The target is the SufBD protein from Oscillospiraceae, possibly a single domain of it: MRGRAMTPVTQPELARLLEGLRDRNAAEGYACLKQLLAESGRTAAVYPHWDALIALTEEESAYLRARGLLLLAANARWDTENRLDRDLERLLAHLTDKKPTVARQFLAALPQVAQARPDLAPRIRQALLCADTSAYPDSTRPLVEKDLRAALNALQTPAG

The starting nanobody, numbered sequentially along its chain, is: QVQLVESGGGSVQAGGSLRLSCVASGDIKVLYAMGWFRQAPGKEREGVAALDVRDGTTYYADSVKGRFTVSLDNAKNTVYLQMNSLKPEDTALYYCAASEFPFADYGDLDFALYWGQGTQVTVSA

All structures here are predicted, and every outcome is computed at the modelled interface, not measured.

What does valine in place of the binder's Ala104, in CDR3, do? Predicted binding is essentially unchanged. Valine adds a little hydrophobic bulk, but neither version has a reliable placement on the target, so the starting design remains the incumbent.

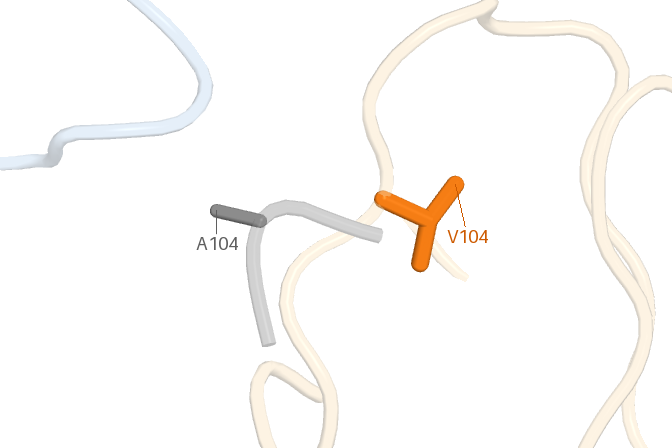
Valine in place of Ala104, with no target residue near enough to draw; close-ups show old side chains in gray, new ones in orange and target residues in blue. These views use one predicted model apiece and draw its polar contacts as dashes; the text counts only contacts that most of the models share.

What about isoleucine in place of Glu100, serine in place of Asp110 and isoleucine in place of Leu113, all in the binder's CDR3? This variant comes out behind in the prediction. It removes two negative charges, but with no dependable pose there are no contacts to explain the decline.

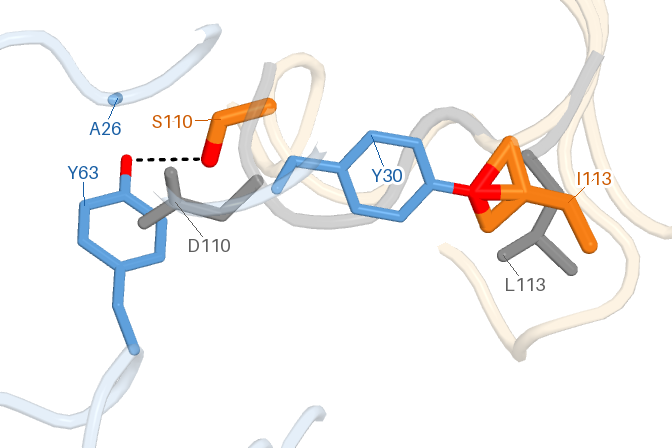
Serine at binder position 110 and isoleucine at 113, with target Ala26, Tyr30 and Tyr63.

How does tryptophan in place of Phe101 fare in CDR3? The calculation finds no real difference. The larger ring leaves the binder's placement uncertain, and the mutation is set aside.

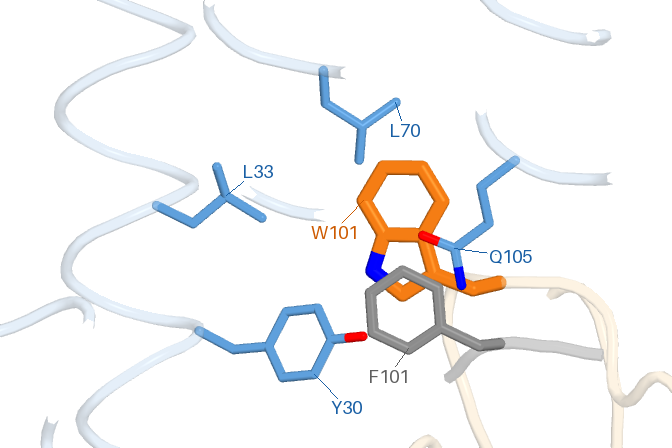
Tryptophan in place of Phe101, with target Tyr30, Leu33, Leu70 and Gln105.

Suppose the binder has asparagine in place of Asp52 in CDR2 and tyrosine in place of Phe103 in CDR3? Predicted binding stays about level. One mutation removes a charge and the other adds a hydroxyl, yet the docking remains unresolved and neither is kept.

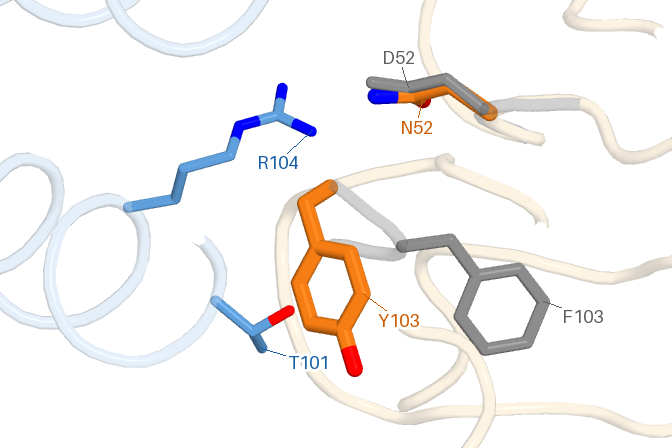
Asparagine at binder position 52 and tyrosine at 103, with target Thr101 and Arg104.

What follows from threonine in place of the binder's Tyr59 in CDR2, with tyrosine in place of Pro102 and aspartate in place of Phe103 in CDR3? The variant is expected to be a weaker binder. Two aromatic rings go and another arrives, but without a trustworthy pose the cause stays open.

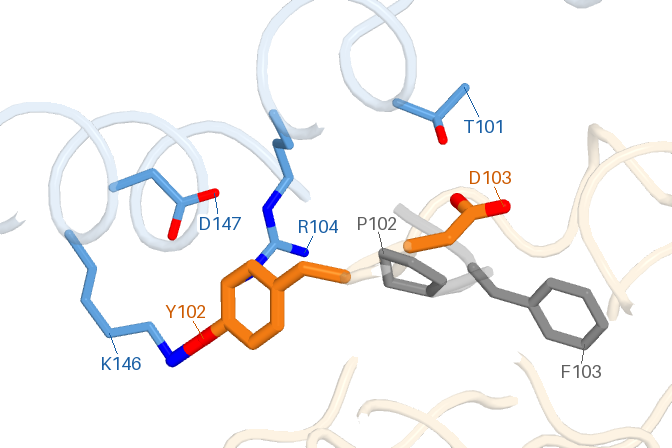
Tyrosine at binder position 102 and aspartate at 103, with target Thr101, Arg104, Lys146 and Asp147.

And if the binder takes glutamate in place of Pro102 and tyrosine in place of Phe103? The pair is disfavored by the calculation. Replacing proline frees the backbone and glutamate adds a charge, though again no reliable contacts account for the result. The starting design stands.

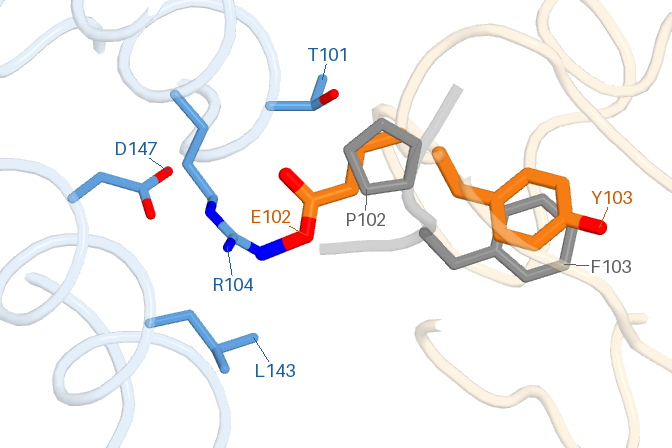
Glutamate at binder position 102 and tyrosine at 103, with target Thr101, Arg104, Leu143 and Asp147.

What happens with serine in place of Val30 in CDR1, plus tyrosine in place of Phe103 and proline in place of Leu109 in CDR3? Predicted binding is improved, and this variant becomes the incumbent. The binder now has a credible pose. Its Tyr103 lies against the target's Arg104 and Ala108, where a flat ring can cover arginine's long side chain and alanine's methyl group. Binder Pro109 only grazes target Tyr63, and binder Ser30 makes no lasting contact.

Tyrosine at 103 does not settle the pose in the two earlier variants that carry it, so its companions may help by shaping the loops. No single mutation can take the credit.

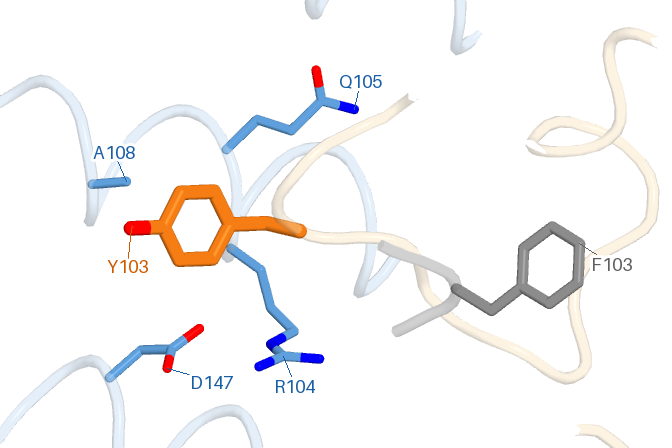
Tyrosine in place of Phe103, with target Arg104, Gln105, Ala108 and Asp147.

On this incumbent, what does glutamate in place of Pro102 do alone? Predicted binding is sharply reduced. The proline merely brushes the target's Tyr30, yet with glutamate the pose is no longer dependable. So slight a contact hardly explains the loss; perhaps this version of CDR3 relies on proline's stiffness.

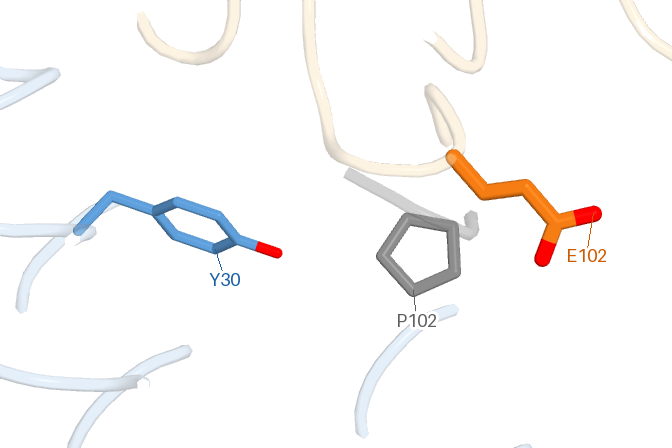
Glutamate in place of Pro102, overlaid on the earlier pose beside target Tyr30.

Now consider phenylalanine in place of Tyr59, valine in place of Glu100 and valine in place of Ala104: how does the binder respond? The combination is computed to be unfavorable, and the placement becomes uncertain. In the incumbent, binder Tyr59 rests on target Ser139 and binder Ala104 just reaches target Arg104. Binder Glu100 does more, packing against target Tyr30, sharing a backbone hydrogen bond with it and forming a salt bridge with target Lys34. Valine cannot pair with lysine, which is a plausible cost, though not an isolated one.

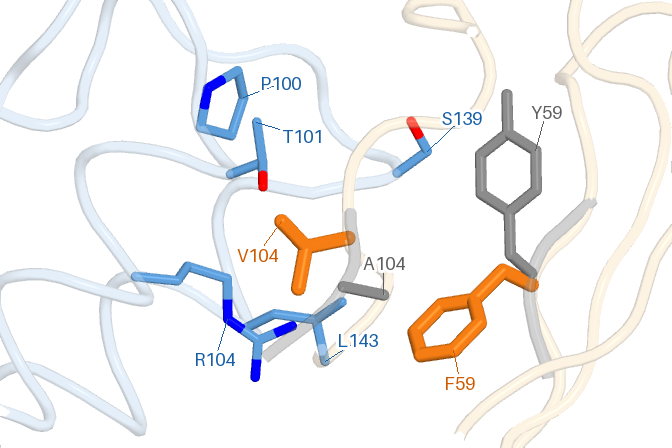
Valine at binder position 104 and phenylalanine at 59, with target Pro100, Thr101, Arg104, Ser139 and Leu143.

What comes of phenylalanine in place of the binder's Glu100 and valine in place of its Asp110? The variant falls far behind in the prediction and has no secure pose. The salt bridge to target Lys34 is again impossible, and the backbone hydrogen bond between binder Asp110 and target Tyr63 can no longer be traced. Two hydrophobic side chains may be a poor exchange for two acids on a surface bearing lysines.

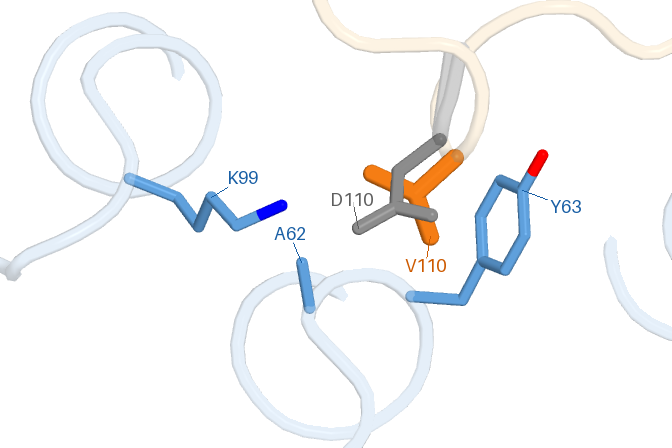
Valine in place of Asp110, overlaid on the earlier pose with target Ala62, Tyr63 and Lys99.

How does the binder do with aspartate in place of Glu100 and tyrosine in place of Asp105? Predicted binding is reduced, and the docking turns doubtful. Aspartate keeps the charge but is one carbon shorter, so it may reach target Lys34 less well. Equally, a bulky tyrosine may not fit where binder Asp105 sits against the target's Pro100 and Thr101.

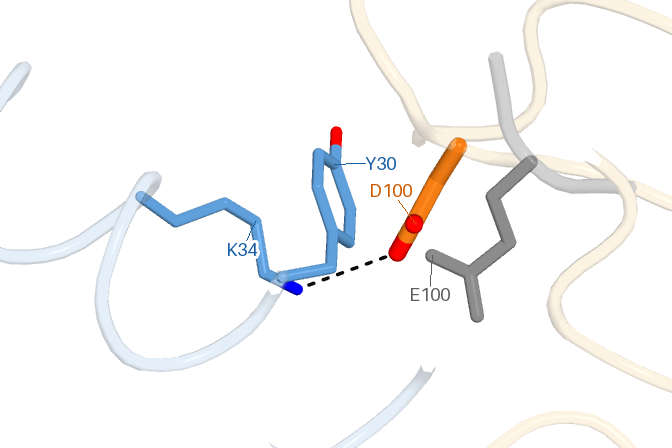
Aspartate in place of Glu100, with target Tyr30 and Lys34.

At the far end of CDR3, what is the effect of valine in place of Phe111, isoleucine in place of Leu113 and arginine in place of Tyr114? A much weaker binder is expected, with no reliable pose. In the incumbent, binder Phe111 packs against target Thr101, binder Leu113 covers target Ala26 and Tyr30, and binder Tyr114 skims target Ala27. Shrinking one side chain, rebranching another and charging the third probably spoils a largely nonpolar fit. The incumbent holds.

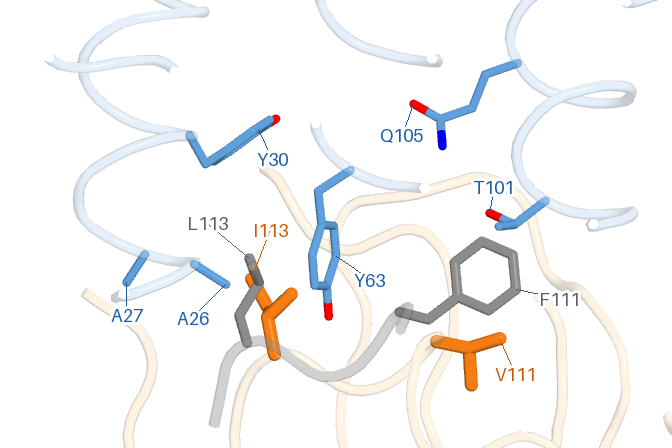
Isoleucine at binder position 113 and valine at 111, with target Ala26, Ala27, Tyr30, Tyr63, Thr101 and Gln105.

What about isoleucine in place of the binder's Phe101? It is favored by the calculation and is carried forward. Both side chains pack against the target's Tyr30 and Tyr63, so a change of partners does not explain the gain. A compact, branched side chain may simply sit more comfortably beside those rings.

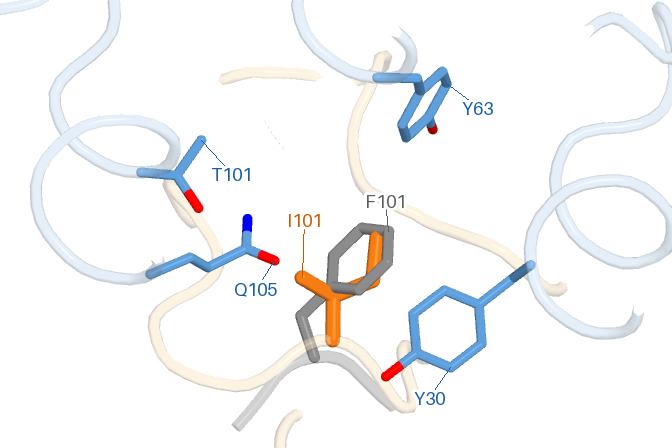
Isoleucine in place of Phe101, with target Tyr30, Tyr63, Thr101 and Gln105.

How do valine in place of Ala104 and tryptophan in place of Ala112 affect this binder? The variant comes out ahead in the prediction and takes over as incumbent. Locally little changes: binder position 104 still grazes target Thr101, and position 112 keeps its backbone hydrogen bond to target Tyr63.

The differences lie nearby. Binder Phe111 gains packing against target Ala66 and Val102, while binder Ile101 loses its packing on target Tyr63 and binder Asp110 its backbone hydrogen bond to that residue. The pair may help by seating Phe111 more deeply, though their shares cannot be separated.

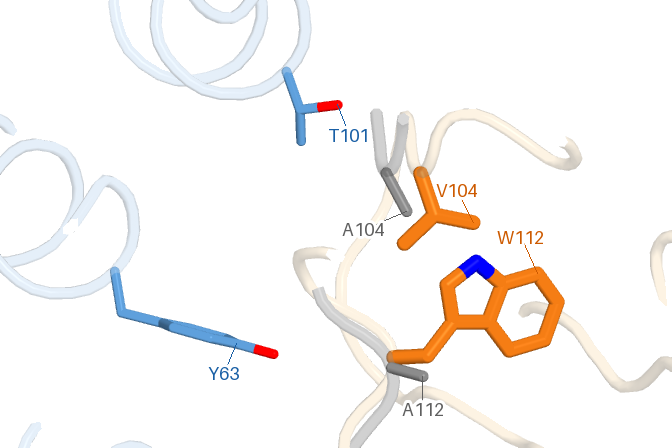
Tryptophan at binder position 112 and valine at 104, with target Tyr63 and Thr101.

What does valine in place of the binder's Phe111 do by itself? Predicted binding drops steeply. Phenylalanine nestles among the target's Ala62, Tyr63, Ala66, Thr101 and Val102, with a backbone hydrogen bond to Tyr63. Valine retains only the packing on Thr101. It is hydrophobic too, but apparently too small to fill this recess, so Phe111 stays.

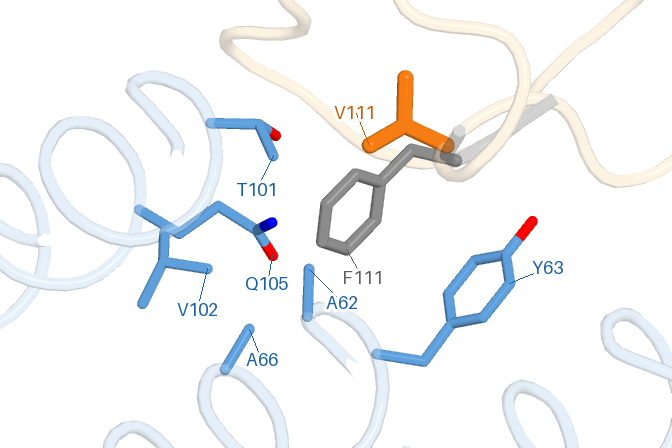
Valine in place of Phe111, with target Ala62, Tyr63, Ala66, Thr101, Val102 and Gln105.

And what of asparagine in place of the binder's Asp52 together with glutamate in place of Pro102? The variant is expected to be a stronger binder, and both mutations are kept. Neither new residue holds a steady contact with the target, and proline's light touch on target Thr101 and Gln105 is gone. Elsewhere, binder Ile101 gains packing against target Gln105 and binder Asp110 against target Lys99, while binder Trp112 loses its backbone hydrogen bond to target Tyr63.

The benefit therefore looks indirect. Glutamate at 102 is strongly disfavored on an earlier incumbent, so its effect may depend on the rest of the loop, or Asn52 may compensate for it.

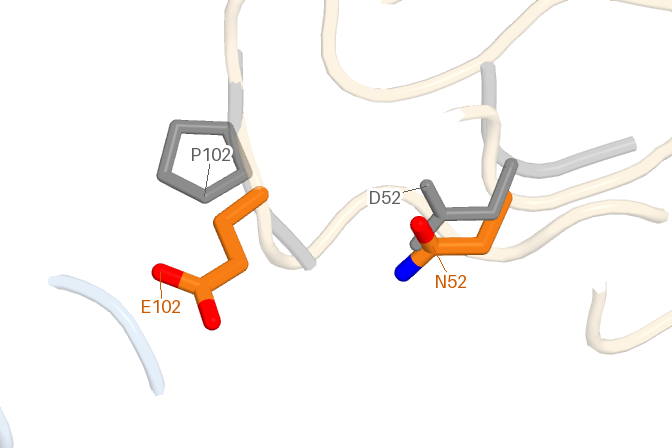
Glutamate at binder position 102 and asparagine at 52, with no target residue close enough to draw.

This variant is the best overall, far ahead of the start in predicted binding and with a confidently modelled interface. It carries Ser30, Asn52, Ile101, Glu102, Tyr103, Val104, Pro109 and Trp112: QVQLVESGGGSVQAGGSLRLSCVASGDIKSLYAMGWFRQAPGKEREGVAALNVRDGTTYYADSVKGRFTVSLDNAKNTVYLQMNSLKPEDTALYYCAASEIEYVDYGDPDFWLYWGQGTQVTVSA

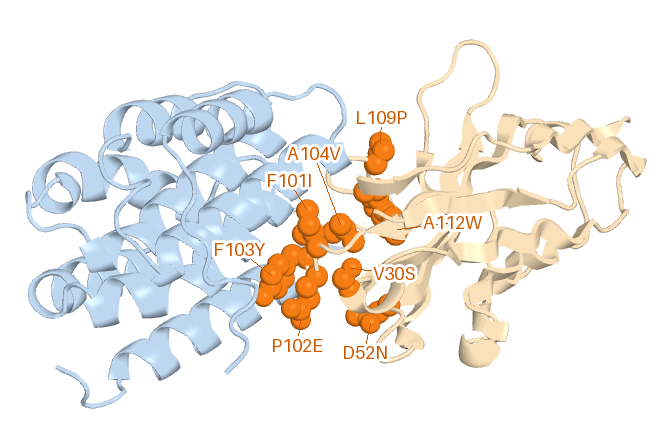
The final complex, with the target in pale blue, the binder in pale orange and side chains that differ from the start as orange spheres.

What, then, does this target want? The predictions favor a CDR3 that lays hydrophobic side chains across its helices. The clearest preferences are a large ring at binder position 111, filling the recess by target Tyr63, Ala66 and Val102, and isoleucine over phenylalanine at 101, against target Tyr30 and Gln105. Binder Tyr103 covers target Arg104, Gln105 and Ala108 and shares a backbone hydrogen bond with target Thr101, while binder Leu113 and Tyr114 cover the patch around target Ala27.

Around this core, the modelled interface pairs acids with lysines: binder Glu100 with target Lys34, and binder Asp108 and Asp110 with target Lys99. The framework's Gln1 adds a hydrogen bond to target Glu28.

The predictions argue most clearly against shrinking binder Phe111 to valine. They also discourage replacing binder Glu100, Asp110 or Leu113, although those positions change only alongside others. Positions with little direct contact, such as 102, are best judged afresh in each version of the loop.